The target is a cupredoxin domain-containing protein from a Gemmatimonadota bacterium: MSRASRRFFIAVATVLTLEACGDDILAPVEGTVFVSITDNAFQPETVAVSLGGSVRWTNQGTTLHSVVQDDGLWHSELLSPTWWFDVRFDDPGTFPYHCTLHQEAGTVIVQ

The starting binder is an 87-residue minibinder: MSLADILELMIKKAGLSPEEKEELEKIIVEILNKVPKEMGKAKASGKKGKVKWNKEEIKIIMEAILEALKDKMPKYYDPFKEIMNNA

Backbone model:
Amino acid sequence: MSRASRRFFIAVATVLTLEACGDDILAPVEGTVFVSITDNAFQPETVAVSLGGSVRWTNQGTTLHSVVQDDGLWHSELLSPTWWFDVRFDDPGTFPYHCTLHQEAGTVIVQ
Amino acid sequence: MSLADILELMIKKAGLSPEEKEELEKIIVEILNKVPKEMGKAKASGKKGKVKWNKEEIKIIMEAILEALKDKMPKYYDPFKEIMNNA
């Protein structure tokens, strides 16, 4: 029992660590800019990111949200509470976006 | 079409009140927290970037939505079923 239980714990811990690194706790790229999606706003509404940098949107509200670039350059699927969406920006510019379900809007400035 | 696009279309065509839209969104939150796990997909939390549902997965999720509407928002069952069949 104890020897089999110990091997089971080691295997489970290893699998959980790998799954956490790959699925649930994939760390954002260093220097990622964070945007919080509330039920009525993207916060901050306007963010700046360096060329080659990333933005992470996290749904911190209680309802469904989405993140859709106004000209169709990128889009999330539906984001349940706690879900997140990342975009890497390789081109300079101003990228307005919105939620398809509500009226909130925001802007990413890449420079 | 994505699930987000289909949902937006359904809300606009069915003419839900703000309160009914909120109720529908809560129903979908519950489904998205449950149905992907039942399909063996652990994408409801801790997403690794863009989540893309294939046609089969969208159908399963939409059928779960219809089943919930039967009980919780029966007025919208038939309109949503018709939109789904034509999408």

The site is built mostly from target loops. Leu64, Leu78, Pro81, Trp83 and Leu101 offer nonpolar surface, with polar Thr62, Thr63, Glu77, Ser80 and His102 alongside. The binder's first helix lies against target Glu77, Leu78 and Leu101, its second runs from target His102 past Leu64 to Trp83, and the long loop that follows also reaches that tryptophan.

All structures and binding effects here are computed, not measured in a laboratory. Each mutant is made from the template, meaning the best binder so far.

Suppose we introduce E25N/I28M/K50L. Is binding predicted to drop? Yes, and steeply. In the template's second helix, Glu25 hydrogen-bonds to target His102 and joins Ile28 against target Leu64, while the loop's Lys50 has no lasting contact. The mutant cannot be placed reliably on the target, so there are no new contacts to explain the loss. We keep the starting design.

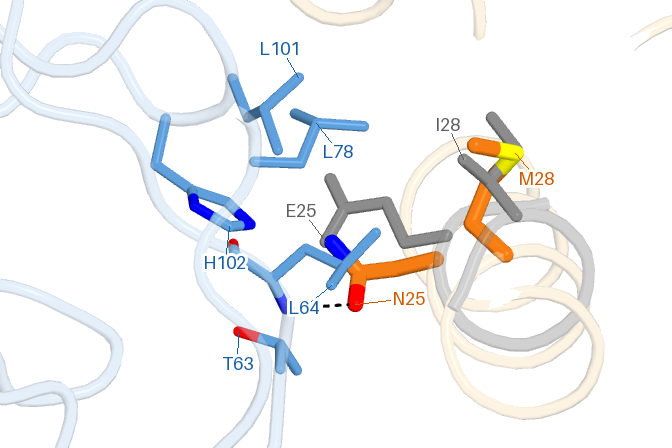
E25N and I28M near target Leu64 and His102, with old side chains in gray, new ones in orange and target residues in blue. Here and below, any dashes link polar atoms that lie close in one sampled model; only those that persist from model to model count as bonds in the text.

Which way does predicted affinity move with L7V/N33D? Upward, and this mutant becomes the template. In the first helix, Leu7 touches target Leu78 and Leu101, whereas the smaller Val7 keeps only Leu78. In the second, Asp33 gives up the faint contact Asn33 makes with target Ser80. Lost contacts hardly explain a gain, though the binder also shifts and may sit more comfortably.

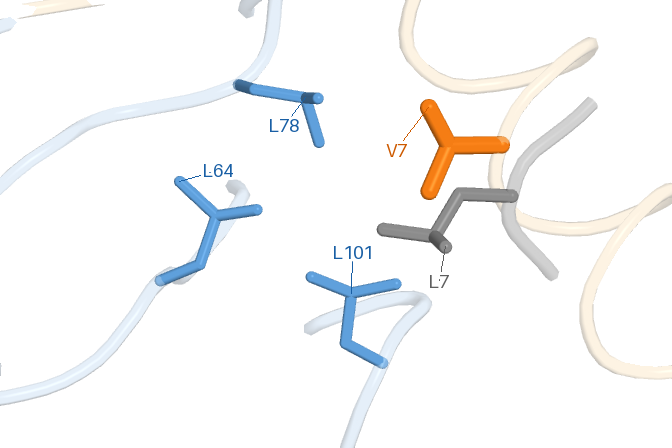
L7V beside target Leu64, Leu78 and Leu101.

Does L32Q/K50P improve the modelled fit? Yes, predicted binding improves, and both mutations are kept. Like the leucine before it, Gln32 rests against target Trp83, but its amide adds hydrogen bonds to target Ser80 and the Leu78 backbone. In the loop, Pro50 settles against target Trp84 and Phe85, where lysine only grazes the surface. Either change could outweigh the backbone hydrogen bond from binder Leu3 to target Glu77, lost as the binder repositions.

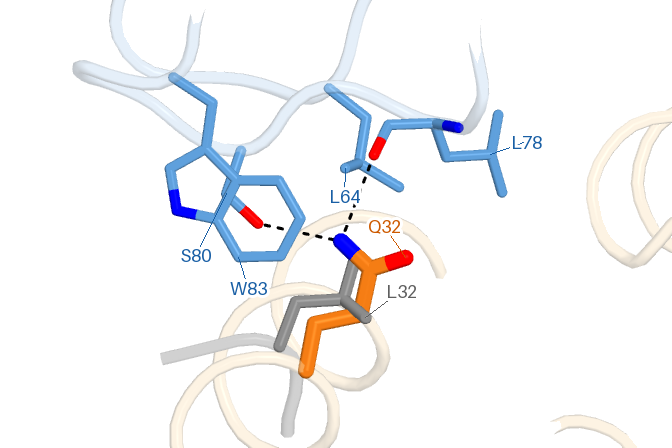
L32Q among target Leu64, Leu78, Ser80 and Trp83.

Does L3V/P50Y reduce the computed affinity? No, it leaves it about as it is, and the template stands. Val3 only brushes target Leu78, which Leu3 packs against, and Tyr50 keeps target Phe85 but loses Trp84. The binder moves so that its Ile28 meets target Leu78, perhaps making up the difference.

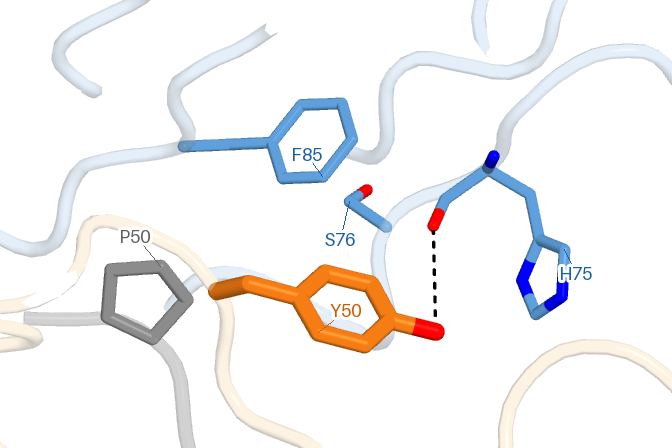
P50Y near target His75, Ser76 and Phe85, with the old binder laid onto the new pose.

Would you expect K21Q/K26Q/K47P to make a better or a worse binder? A better one, by prediction, so all three carry forward. Gln21 loses lysine's packing against target Leu101 but preserves the hydrogen bond to its backbone. Gln26 bonds to the backbone of target Thr62, where Lys26 has no steady partner. Pro47 trades contact with target Leu26 for a light touch on Thr82 and Trp84. The added hydrogen bond is a plausible cause, though it is not tested alone.

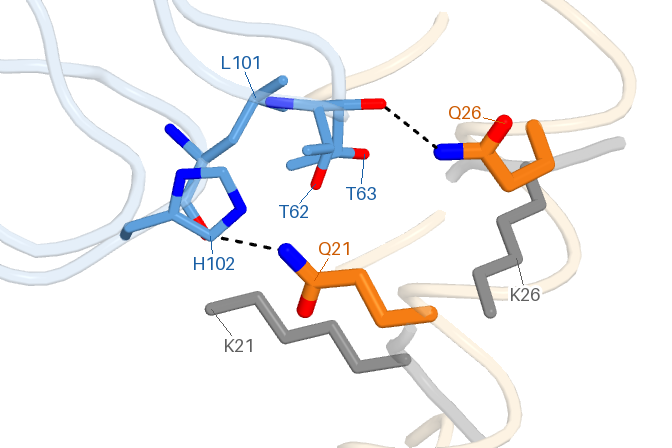
K21Q and K26Q with target Thr62, Thr63, Leu101 and His102.

Is G46R/V51I/K52R likely to harm binding? No, it is predicted to be neutral, and the template is unchanged. Arg46 gains only a glancing contact with target Thr82, Ile51 lies on target Trp83 as valine does, and Arg52, like lysine, skims target Glu77. These loop mutations seem to add little.

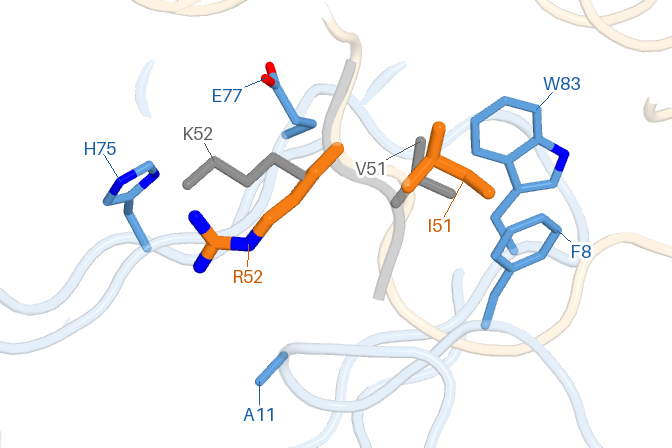
V51I and K52R near target His75, Glu77 and Trp83, with the old binder overlaid on the new pose.

Assume we make A4M/G49T. Is binding predicted to fall? No, it stays about level, and neither mutation is kept. Ala4 touches only target Leu78, while the long, flexible Met4 also reaches target Ser66, Val68 and His75. Thr49 firms up glycine's faint contact with target Trp84. Extra contact evidently does not guarantee a predicted gain.

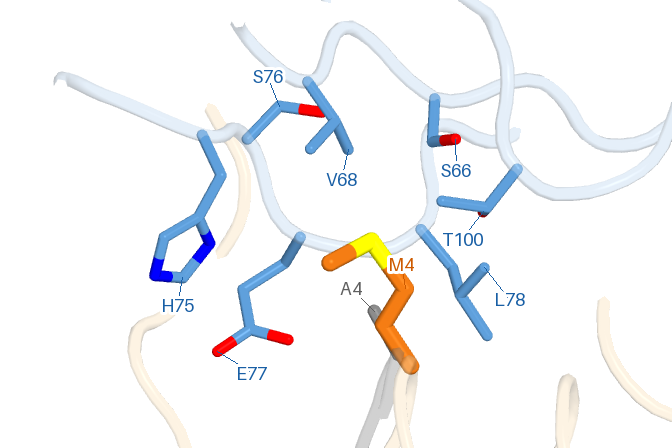
A4M among target Ser66, Val68, His75 and Leu78.

In which direction does A4M/G46R/I58E take the computed affinity? Upward, giving a new template. Met4 extends beyond target Leu78 to Val68 and His75, and Arg46 lies against target Trp83, which glycine does not reach. Glu58 brings a previously uninvolved third-helix position near target Glu77, a pairing of like charges that should repel, yet binder Trp53 gains a backbone hydrogen bond to that same residue. A4M and G46R have each appeared in a neutral mutant, so the gain may need the combination or an indirect effect of Glu58.

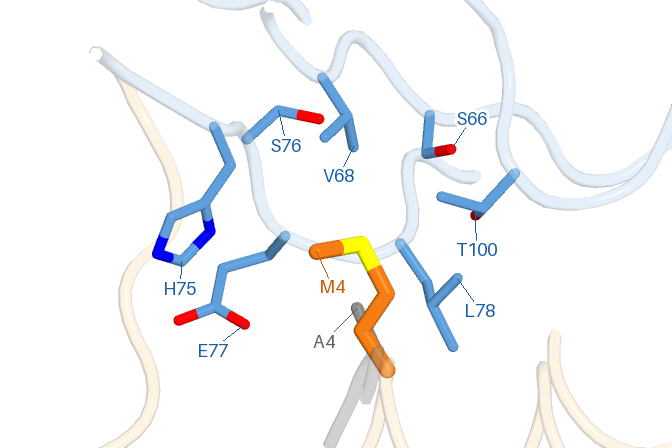
A4M with target Val68, His75, Glu77 and Leu78.

Does R46V/K48G/K52H make the surfaces more complementary? No, predicted binding is essentially unchanged, so the template stays. Val46 loses arginine's contact with target Trp83, and Gly48 gives up lysine's salt bridge to target Asp23 and packing against Leu26. In return, Gly48 bonds backbone to backbone with target Trp84, and His52 turns a faint contact with target Glu77 into a hydrogen bond. The trades appear to cancel.

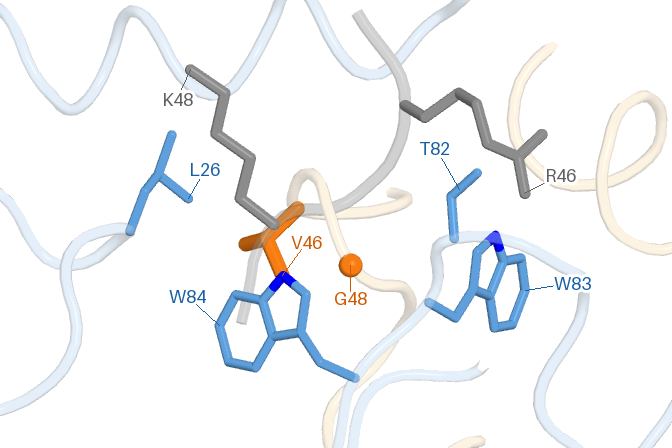
K48G and R46V near target Leu26, Trp83 and Trp84, with the old binder laid onto the new pose.

Does E25D/Q26E/R46G lower the predicted affinity? Yes, it does, and the mutant is set aside. Asp25, one carbon shorter than glutamate, contacts target Thr63 and Leu64 but no longer reaches His102. Glu26 loses glutamine's bond to the target Thr62 backbone, Gly46 scarcely meets target Trp83, and binder Gln21 lets go of target Leu101. Any of these losses could contribute.

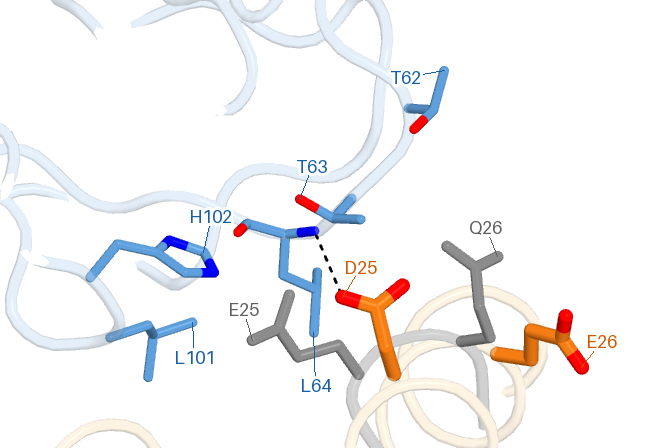
E25D and Q26E beside target Thr62, Thr63, Leu64 and His102.

Can you judge whether Q21H/E25A/Q32Y gives a better or a worse binder? A far worse one is predicted, and the template holds. Ala25 cannot make glutamate's hydrogen bond to target His102 and touches Leu101 instead. Tyr32 lies against target Leu64 and Leu78 without glutamine's hydrogen bonds, and His21 bonds to the backbone of target Thr100 in place of Leu101. The binder shifts as well, suggesting that these polar contacts together help locate it.

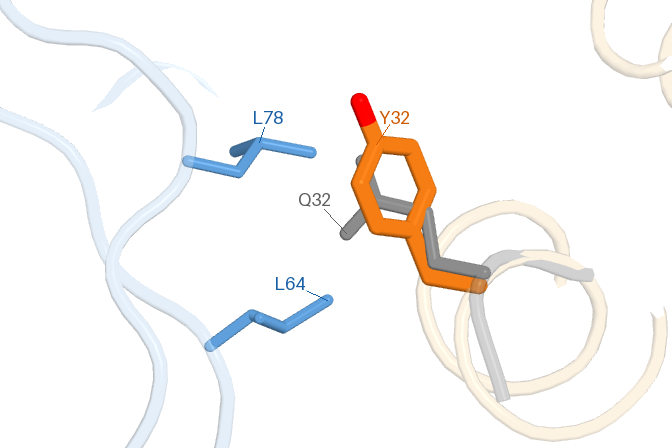
Q32Y with target Leu64 and Leu78, the old binder superimposed on the new pose.

Is E25D/P50D/V51I likely to be harmful? Yes, predicted binding weakens, so we discard it. Asp25 keeps target Leu64 but again misses His102. Asp50 packs against target Phe85, where the template's proline now has only light contacts, but puts negative charge near target Asp86. Ile51 preserves the contact with target Trp83, leaving the two aspartates as the likelier causes.

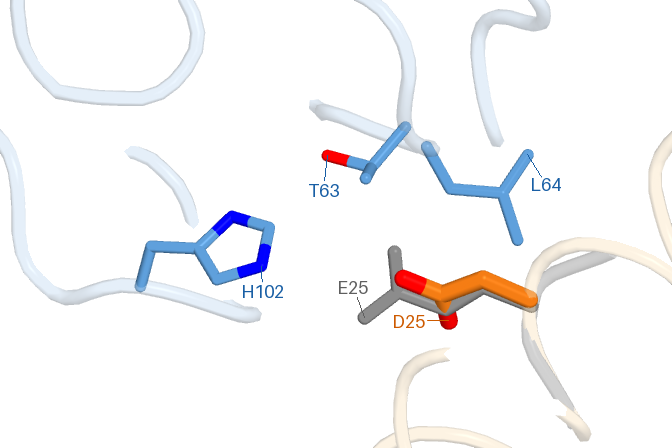
E25D near target Thr63, Leu64 and His102, with the old binder laid onto the new pose.

Say E25N/R46K is introduced. Is binding predicted to drop? Yes, and the template remains. Asn25 stays on target Leu64 but loses His102, while Lys46 exchanges arginine's packing against target Trp83 for a brush with Trp84. Binder Glu22 picks up hydrogen bonds to target Thr63 and His102, but these apparently do not make up for the losses.

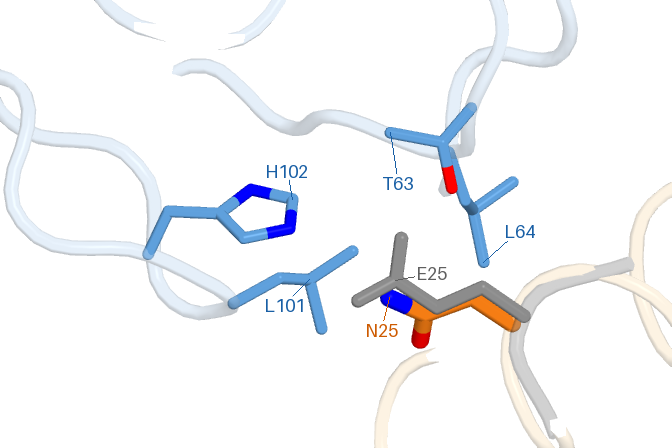
E25N among target Thr63, Leu64, Leu101 and His102.

Where does the modelled affinity go with E8N/Q32F? Nowhere much, and the mutant is not adopted. Asn8 retains glutamate's contact with target Thr100 and adds a hydrogen bond. Phe32 gives up glutamine's hydrogen bonds but spreads its ring across target Leu64, Leu78, Ser80 and Trp83. Broad packing may substitute for polar bonds here, possibly with help from Asn8.

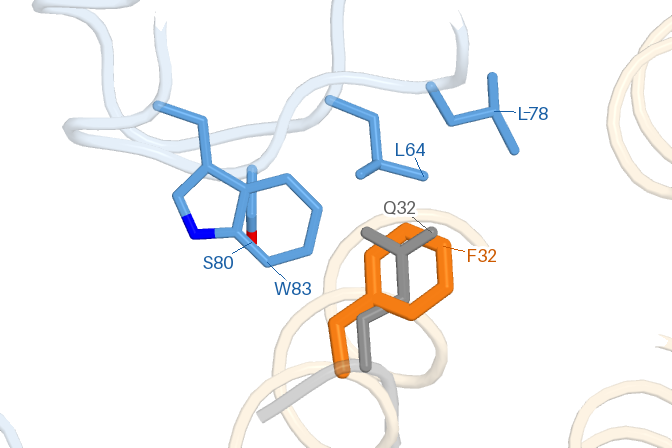
Q32F among target Leu64, Leu78, Ser80 and Trp83, with the old binder overlaid on the new pose.

Does Q21E/E25L/V29L improve the match to the target? No, predicted binding becomes much worse, and we keep the template. Glu21 lacks glutamine's hydrogen-bond donor and loses the target Leu101 backbone. Leu25 leaves target Leu64 and His102 for Leu101, while Leu29 keeps valine's contacts with target Leu64 and Pro81 but swaps Ser80 for Thr63. Binder Gln26 and Trp53 lose their hydrogen bonds too, so the added nonpolar bulk seems a poor exchange.

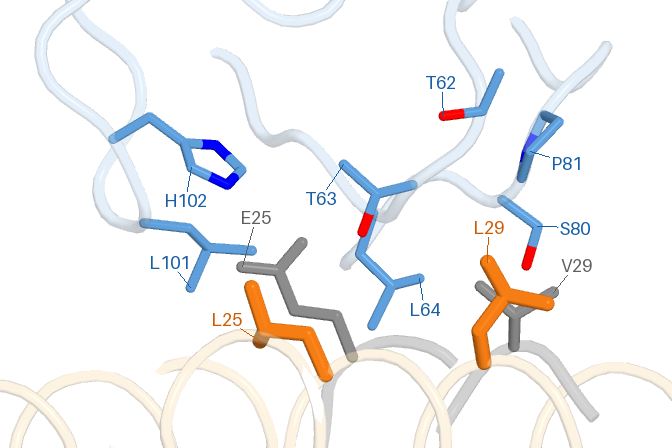
V29L and E25L with target Thr63, Leu64, Pro81, Leu101 and His102.

Does I11Y/Q32T/K48M reduce the expected affinity? Yes, greatly, so none of it is kept. Tyr11 meets target Leu101 more fully than isoleucine does, but binder Gln21 loses its bond there. The short Thr32 holds target Ser80 and Trp83 yet misses the Leu78 backbone, and uncharged Met48 forfeits the salt bridge to target Asp23. Lys48 has already been replaced in a neutral mutant, which points tentatively to the other two mutations.

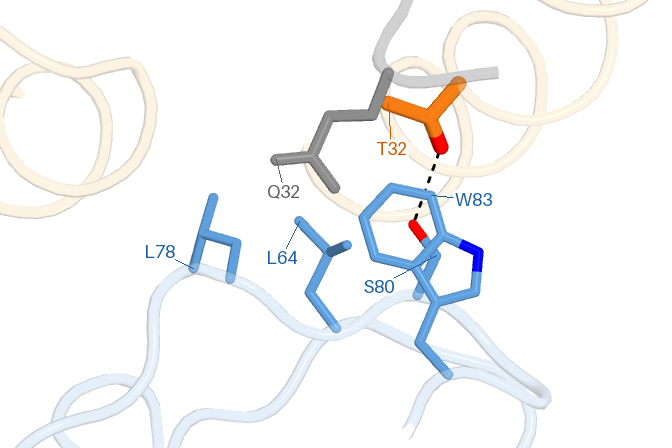
Q32T beside target Leu64, Leu78, Ser80 and Trp83.

Does P36A/N54T turn this into a better or a worse binder? A better one, according to the prediction, and both mutations are kept. Ala36 rests on target Trp83, where proline has no steady contact, while loop position 54 stays off the target either way. Binder Asp33 gains hydrogen bonds to target Ser80 and Trp83, and binder Pro47 also closes on that tryptophan. Proline disrupts helices, so its removal may let the second helix settle, although Thr54 could contribute indirectly.

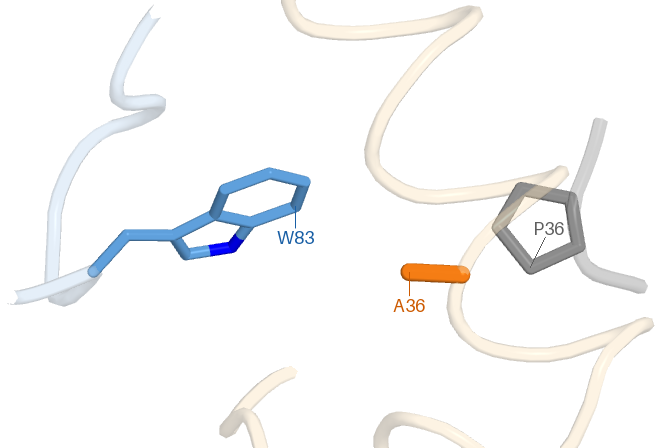
P36A next to target Trp83.

That mutant is the best design overall, predicted to bind far better than the start. It carries A4M/L7V/K21Q/K26Q/L32Q/N33D/P36A/G46R/K47P/K50P/N54T/I58E.

Its sequence is: MSLMDIVELMIKKAGLSPEEQEELEQIIVEIQDKVAKEMGKAKASRPKGPVKWTKEEEKIIMEAILEALKDKMPKYYDPFKEIMNNA

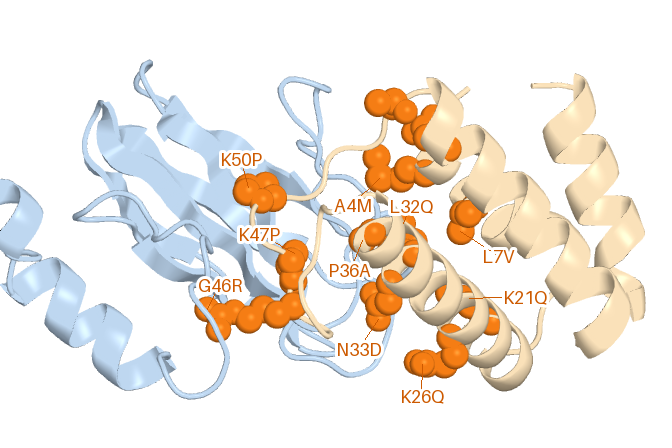
The final complex, with the target in pale blue, the binder in pale orange and side chains that differ from the start as orange spheres.

What, then, does this target want? The predictions favor a second helix with polar side chains long enough to hydrogen-bond around the target's nonpolar patch. The clearest case is binder Glu25 reaching target His102: every mutant that replaces it fares worse, although none changes it alone. Glutamines at binder positions 21, 26 and 32 suit the target backbone at Leu101, Thr62 and Leu78 respectively, and phenylalanine at 32 appears tolerable.

For packing, the favored designs set nonpolar binder residues Leu3, Met4 and Val7 against target Leu78, and binder Ile28 and Val29 against target Leu64. The best one surrounds target Trp83 with binder Ala36, Pro47, Val51 and Trp53, plus a hydrogen bond from Asp33. The binder's loop accepts a wider range of side chains. The predictions argue against shortening Glu25 or making it nonpolar, against changes that cost Gln21 its hydrogen bond and, more tentatively, against threonine at 32, proline at 36 or an acidic residue beside target Asp86.